# Fitting two helices to a bacterial tyrosine phosphatase

How do you grip a surface that is both greasy and acidic? On this protein-tyrosine-phosphatase from the Terrabacteria group, leucines and alanines lie among carboxylates and a long loop. A binder has to cover the hydrocarbon without stranding the polar groups.

The target: MCTNEFIDIHTHILPGVDDGAGNMVQTVQMLLHAKQQGIKTIIATPHYACGAENKPVTVLLELQEQVQMEASRLNMEVQILLGNELYYSDGILKALETGEALTLAASRYILVEFSLGESYQTIYRGLGQLILAGYVPILAHAERYHCLRKKEERIKDIINLGACIQMNSASLLGGFFNREAVYNKKLVKKGLVHFIASDCHNTRHRPPKMKDIYKNLEKSINSALLKRIIMENPIKILEDKYI

The starting 75-residue minibinder: MSKKKKKKDKEAKSYLKAFLRLYKRYEKLAKKLNGRKDDNGDSSKSFSDELRMKILERMLRRLLRLLLKRLKKRR

A model of the two together, with the target as the first chain:
Amino acid sequence: MCTNEFIDIHTHILPGVDDGAGNMVQTVQMLLHAKQQGIKTIIATPHYACGAENKPVTVLLELQEQVQMEASRLNMEVQILLGNELYYSDGILKALETGEALTLAASRYILVEFSLGESYQTIYRGLGQLILAGYVPILAHAERYHCLRKKEERIKDIINLGACIQMNSASLLGGFFNREAVYNKKLVKKGLVHFIASDCHNTRHRPPKMKDIYKNLEKSINSALLKRIIMENPIKILEDKYI
Amino acid sequence: MSKKKKKKDKEAKSYLKAFLRLYKRYEKLAKKLNGRKDDNGDSSKSFSDELRMKILERMLRRLLRLLLKRLKKRR
Repeated sequence: MCTNEFIDIHTHILPGVDDGAGNMVQTVQMLLHAKQQGIKTIIATPHYACGAENKPVTVLLELQEQVQMEASRLNMEVQILLGNELYYSDGILKALETGEALTLAASRYILVEFSLGESYQTIYRGLGQLILAGYVPILAHAERYHCLRKKEERIKDIINLGACIQMNSASLLGGFFNREAVYNKKLVKKGLVHFIASDCHNTRHRPPKMKDIYKNLEKSINSALLKRIIMENPIKILEDKYI
Repeated sequence: MSKKKKKKDKEAKSYLKAFLRLYKRYEKLAKKLNGRKDDNGDSSKSFSDELRMKILERMLRRLLRLLLKRLKKRR
């Protein structure tokens, strides 16, 4: 029996904590879209940046519980887990050690972003520092960094360093006339993408998307490779195992 | 009481509260899993509950470490 139950590792669904859902009503609307997309497990990854007005971990845990209770009340059968999308800085390692910043589902995996215009050297060195500290960094929305655009050797170097690559699901939508989507599908086909996640913020412009992407990609991408990226690799995060 | 000590006490209380709330969720899941007869061997559903419990255990251990750091004895 083959059932596609998706895990979305990159979402901004917690109410009122970042630029995602503003309140519980918006959170519930996003959960309904996620359910329609076949998403059964969500890792909530609110932004964290050193020196910003981050919500304390205790508040995030409380909100996670409230969202889980609301999903249960509405019979959604979705599991809500917790992490952060970490904006890289030299202070992130201390924030992880003190517990002010979170890994994905209390695993060794950390979801990390940089400024979209950041230099390749800074990204490479930052990921290297996190790897040296014993984490497995997942470079968030890798398709959005200017320095990685059309630079697949840089992506290979990041992978060889020990980092994983996450691509936003929406960046893979579009036919062969969408040059960005075509290129992004090429990276997936070459095995240079380890995770596809929604990076959802709302139900309009940046909604949860997974089933639609899976159906689109299975037309042109090897089924075993696609299942590894969308289903098996996210399970490794939850199991706290290396890919 | 100094400002520094008072801040540490507040942080410790917050971590304790978070730990206890999460521990209740862990206990509830553990009872569900233990009292649940695996009557038809639905491994995917049973495996998911076991995975959820492992994740809760990891978070509980992290919160406990953070709590103990805030309560560290002086010598």

Every structure and binding outcome here came from computation, not measurement. A script chose swaps in the binder, and each mutant was compared with the parent, the best design up to that point.

## The acidic rim and the leucine patch

The first mutant, p.Ala18Leu + p.Arg21Tyr + p.Arg52Phe + p.Arg58Gln, was predicted to bind far more loosely than the parent. In the parent's first helix, Ala18 grazed the target and Arg21 formed a salt bridge with target Glu65. In the second, Arg52 hydrogen-bonded to target Gln79, and Arg58 to the backbone of target Ala105, Ala106 and Leu238. The mutant had no reliable docking position, perhaps for want of those arginines.

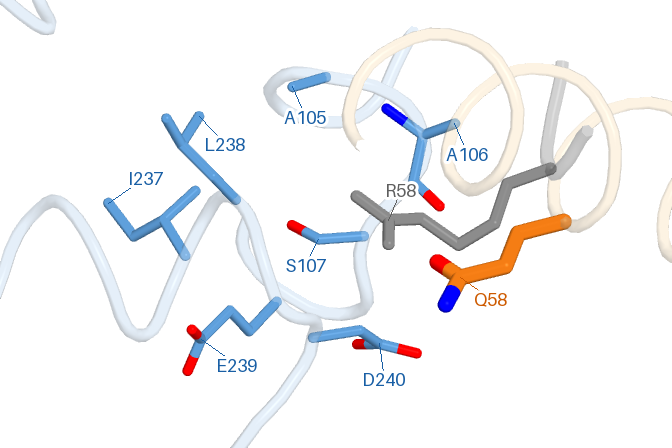
The p.Arg58Gln swap near target Ala105, Ala106 and Leu238, with the old side chain gray, the new one orange and the target blue. Here and below, any dashes link polar atoms that lie close in one sampled model; the text follows the consensus of the predictions, so the two can differ.

For p.Ser14Thr + p.Leu63His, the computed effect was strongly unfavorable. Binder Ser14 had only brushed target Thr58, while Leu63 had rested against target Leu61. The mutant could not be placed with confidence; polar histidine may be a poor partner for that leucine.

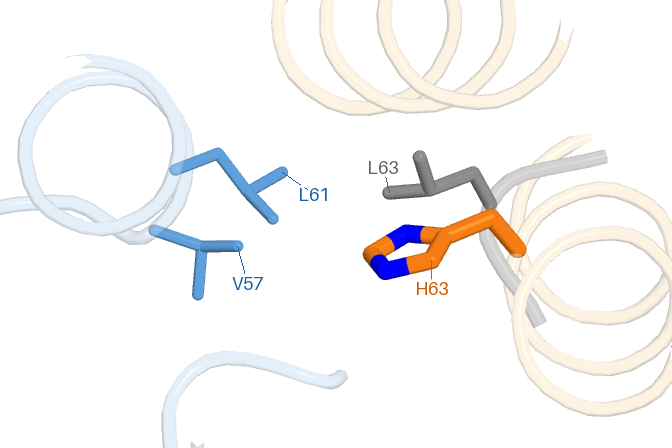
The p.Leu63His swap beside target Val57 and Leu61.

The predicted effect of p.Ser14Ala + p.Asn34Ala + p.Phe47Arg + p.Arg52Thr was positive, and this mutant became the parent. Binder Ala14, a good helix former, settled against target Thr58. Thr52 kept the hydrogen bond to target Gln79, though not arginine's packing. Neither Ala34 nor Arg47 made steady contact, and no single swap could be credited.

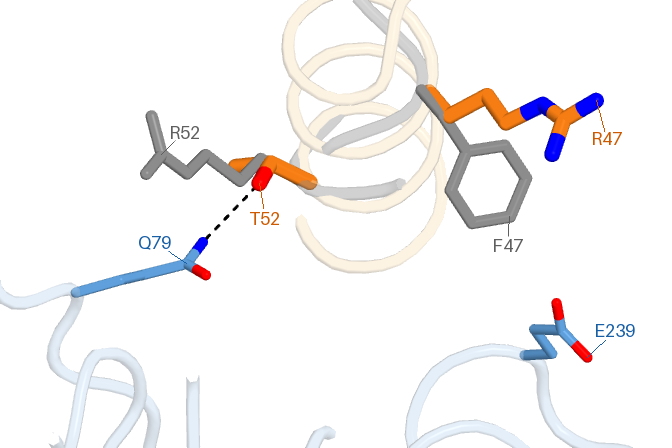
The p.Arg52Thr and p.Phe47Arg swaps with target Gln79 and Glu239.

## The long loop and its neighbors

When p.Leu51Val + p.Arg58Glu + p.Leu66His + p.Arg70Thr was introduced, modelled binding declined sharply, leaving no convincing complex. Binder Leu51 had covered target Leu238 and Glu239, Leu66 had lain on target Gly99, and Arg70 had skimmed target Thr98. Glu58 was a plausible culprit, putting negative charge where arginine had met backbone carbonyls and target Asp240.

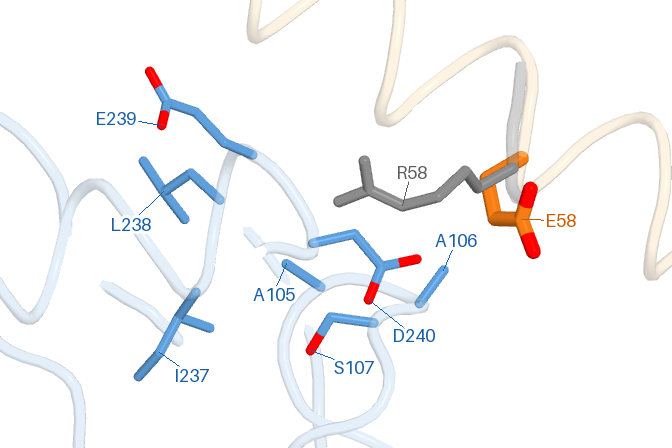
The p.Arg58Glu swap, laid onto the earlier design's pose, near target Ala105, Ala106, Leu238 and Asp240.

Next came p.Ala14Gly + p.Arg21Gln + p.Ile55Met + p.Arg62Trp, a much looser binder by prediction. Gly14 and Gln21 hardly reached target Thr58 and Glu65, respectively. Met55 kept isoleucine's contacts with target Leu81 and Leu238 but lost Ala105. Trp62 still touched target Leu102, without arginine's hydrogen bonds to the backbone of target Leu96 and Ala101. These losses probably added up.

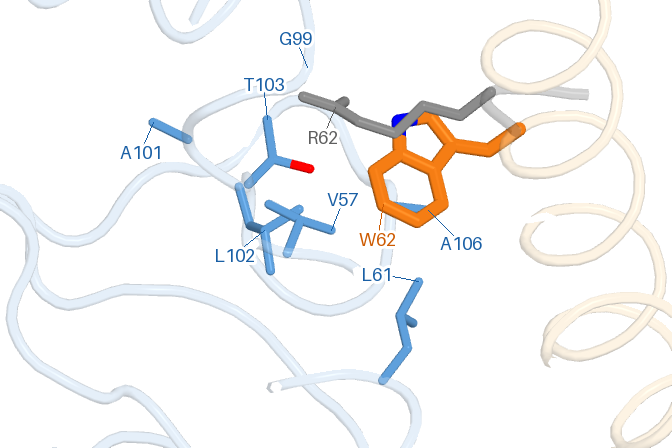
The p.Arg62Trp swap near target Ala101 and Leu102.

The pair p.Leu51Val + p.Lys69Arg made essentially no predicted difference and was not kept. Valine, smaller but still hydrophobic, covered target Leu238 and Glu239 as leucine had. Arg69 lost lysine's faint touch on target Glu97. Binder Arg62 also lost its backbone bonds, suggesting they were dispensable here.

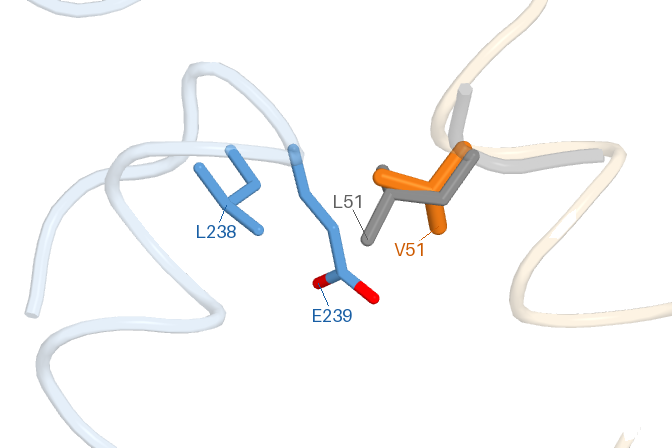
The p.Leu51Val swap against target Leu238 and Glu239.

The modelled effect of p.Tyr15His + p.Arg21Thr + p.Arg58Asn + p.Arg62Leu was strongly negative. His15 still leaned on target Thr58, but Thr21 gave up the salt bridge and Leu62 only skimmed the target loop. Asn58 bonded to the backbone of target Ala106 alone, probably lacking arginine's reach.

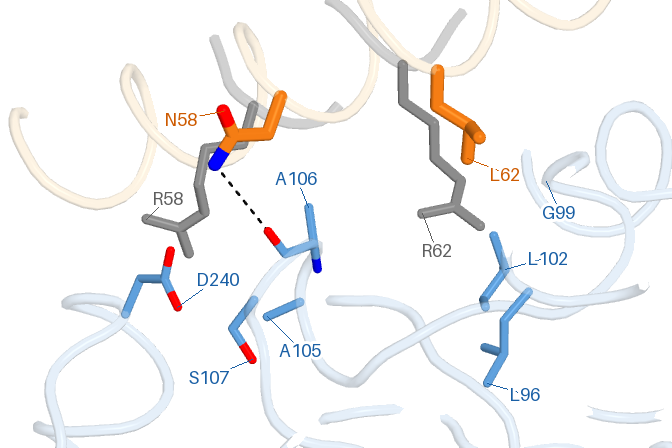
The p.Arg58Asn and p.Arg62Leu swaps near target Leu102, Ala105 and Ala106.

With p.Ala18Arg + p.Leu51Tyr + p.Leu63Ser + p.Leu66Thr, predicted binding fell steeply, and no trustworthy pose emerged. Binder leucines that had faced target Leu238, Leu61 and Gly99 all gained hydroxyls, which are costly to bury. Arg18 may also have crowded target Thr58 and Leu61.

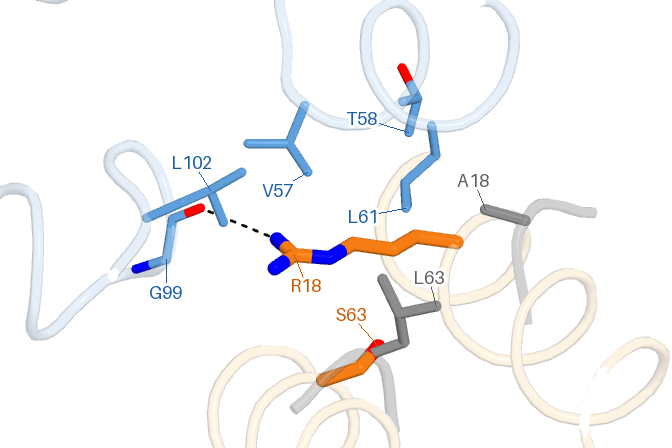
The p.Ala18Arg and p.Leu63Ser swaps near target Thr58 and Leu61.

The mutant p.Lys17Gln + p.Arg21Lys + p.Arg58His + p.Leu66Met was also expected to bind far more weakly, and its placement was uncertain. Binder Lys17 had made no steady contact, Lys21 preserved the charge and Met66 stayed hydrophobic. Suspicion therefore fell on His58, short and mostly neutral where arginine had bridged separate stretches of target backbone.

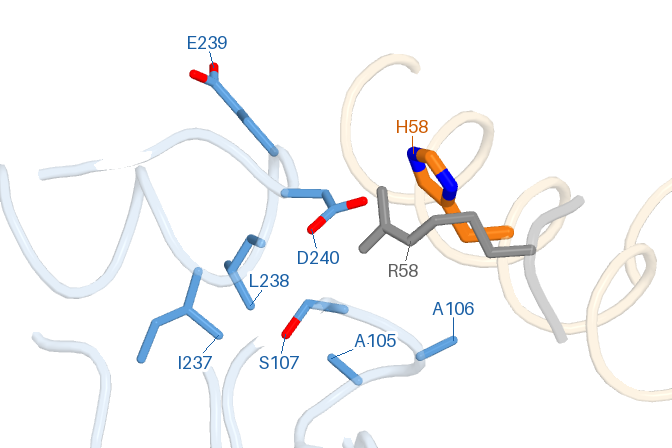
The p.Arg58His swap near target Ala105, Ala106 and Leu238.

## The hydrophobic contacts along both helices

For p.Asp39Lys + p.Met59Leu, the computed effect was null, so the parent stayed. Position 39, in the binder's loop, made no steady contact with either charge. Leu59 touched target Leu61 where methionine had touched Ala106, apparently an even trade of nonpolar contacts.

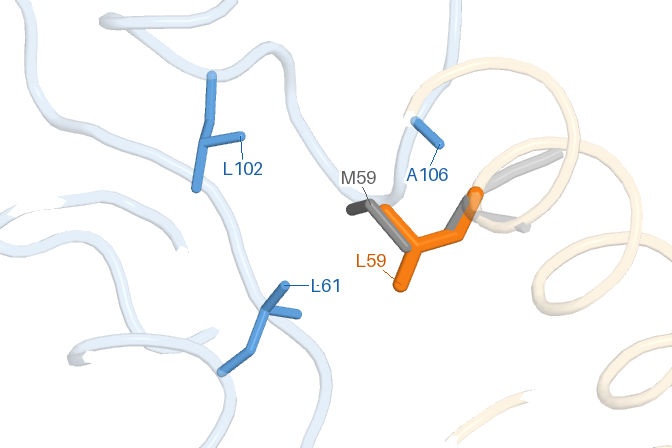
The p.Met59Leu swap with target Leu61, Leu102 and Ala106.

The effect of p.Tyr15Trp + p.Leu51Ile on predicted binding was neutral, and neither swap was kept. Tryptophan's broader ring added target Val57 to tyrosine's contact with Thr58, while Ile51 matched leucine's contacts. Binder Lys17 gained a salt bridge with target Glu62, but binder Arg62 let go of the target Ala101 backbone.

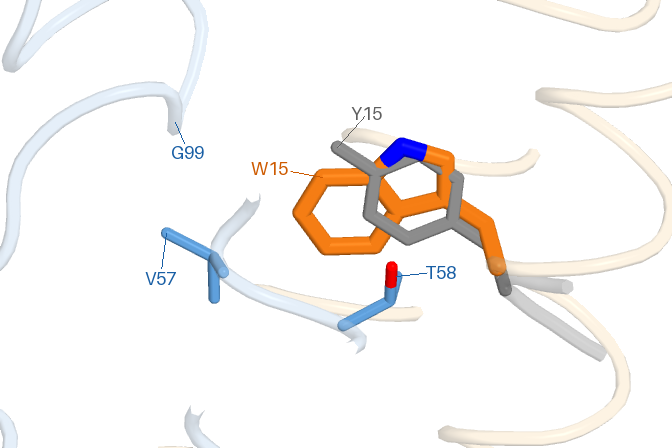
The p.Tyr15Trp swap against target Val57 and Thr58.

When p.Leu51Ser + p.Leu63Val went into the parent, modelled binding declined. Ser51 scarcely reached target Leu238, and Val63 scarcely reached target Leu61. Both shorter side chains probably left hydrophobic surface uncovered. Binder Met59 also shifted from target Ala106 to Leu61.

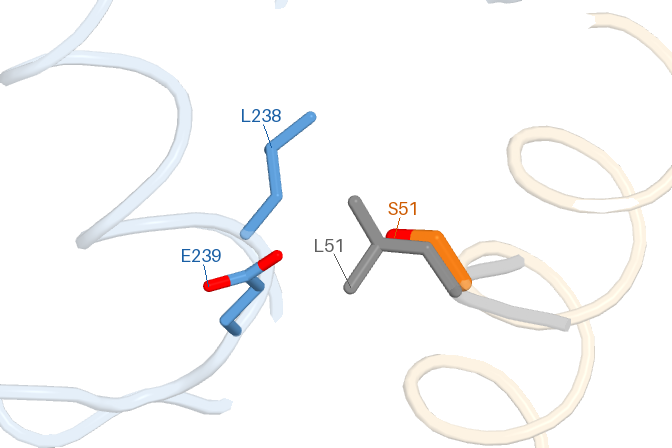
The p.Leu51Ser swap beside target Leu238 and Glu239.

The combination p.Tyr15Trp + p.Leu66Ala gave a tighter predicted binder, which became the parent. Trp15 again spanned target Val57 and Thr58, while Ala66 left target Gly99 and only brushed Thr98. Binder Ala18 now packed against target Thr58, and Lys69 bonded to the backbone of target Glu97. Since Trp15 had brought no gain alongside Ile51, the smaller Ala66 may have helped the helices settle, though it was never tested alone.

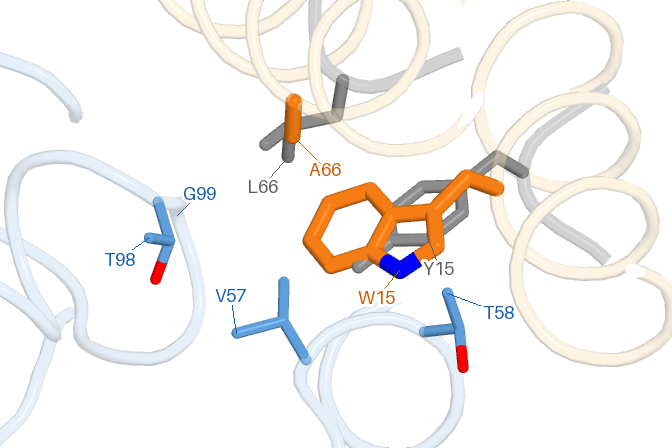
The p.Tyr15Trp and p.Leu66Ala swaps with target Val57, Thr58, Thr98 and Gly99.

## The target's C-terminal end and the rim

The pair p.Asn40Gly + p.Leu51Ile left computed binding about the same and was set aside. Binder loop position 40 stayed clear of the target, and Ile51 again covered target Leu238 and Glu239. Binder Arg62 simply changed backbone partners, from target Ala101 to Ser107.

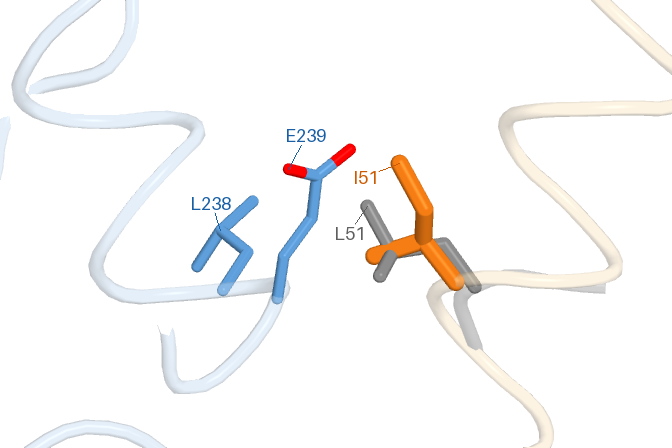
The p.Leu51Ile swap against target Leu238 and Glu239.

The predicted effect of p.Arg21Ile + p.Arg58Glu was negative. Ile21 touched target Glu62 and Glu65 but could form no salt bridge. Glu58 still met target Ala106, yet a carboxylate cannot donate hydrogen bonds to carbonyls, and arginine's were gone. Binder Thr52, Arg62 and Lys69 lost hydrogen bonds too. New polar contacts from binder Lys17 and Arg25 apparently did not compensate.

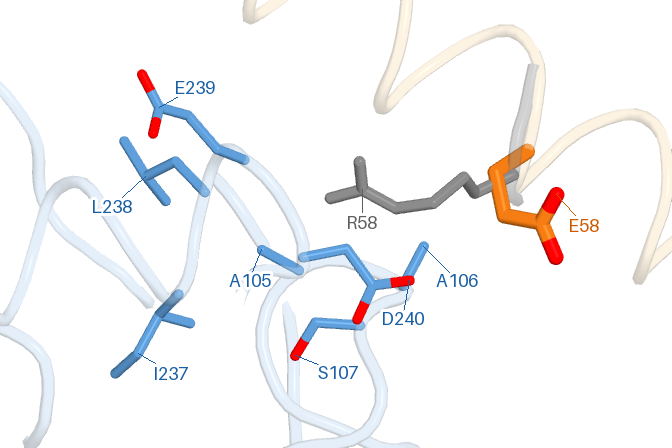
The p.Arg58Glu swap near target Ala105, Ala106, Leu238 and Asp240.

## What this surface asks of a binder

The best design overall carried p.Ser14Ala + p.Tyr15Trp + p.Asn34Ala + p.Phe47Arg + p.Arg52Thr + p.Leu66Ala. It was predicted to bind better than the start, with a confidently modelled interface.

Its sequence: MSKKKKKKDKEAKAWLKAFLRLYKRYEKLAKKLAGRKDDNGDSSKSRSDELTMKILERMLRRLLRALLKRLKKRR

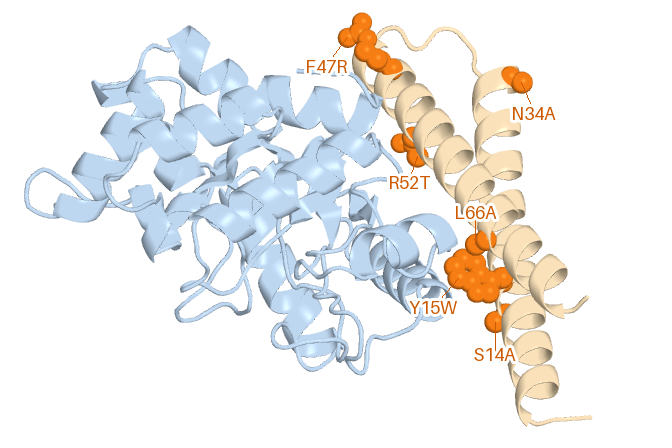
The final complex, with the target pale blue, the binder pale orange and side chains that differ from the start as orange spheres.

The predictions favored arginine at binder position 58, for the target backbone at Ala105, Ala106 and Leu238, and at 21, for target Glu65. Every mutant replacing either fared worse, although neither was swapped alone.

Between them, the models favored nonpolar binder side chains: leucine, isoleucine or valine at 51, isoleucine at 55, methionine or leucine at 59, and leucine at 63. The best design also had tryptophan at 15 over target Val57 and Thr58, alanines at 14, 18 and 66, and Thr52 bonded to target Gln79. Its Arg62, Lys69 and Arg70 bonded to the backbone along the target's long loop, with Arg70 also pairing with target Glu100.

By these predictions, the things to avoid were shorter or acidic replacements for Arg58, losing Arg21, and polar or undersized side chains facing target Leu61 and Leu238.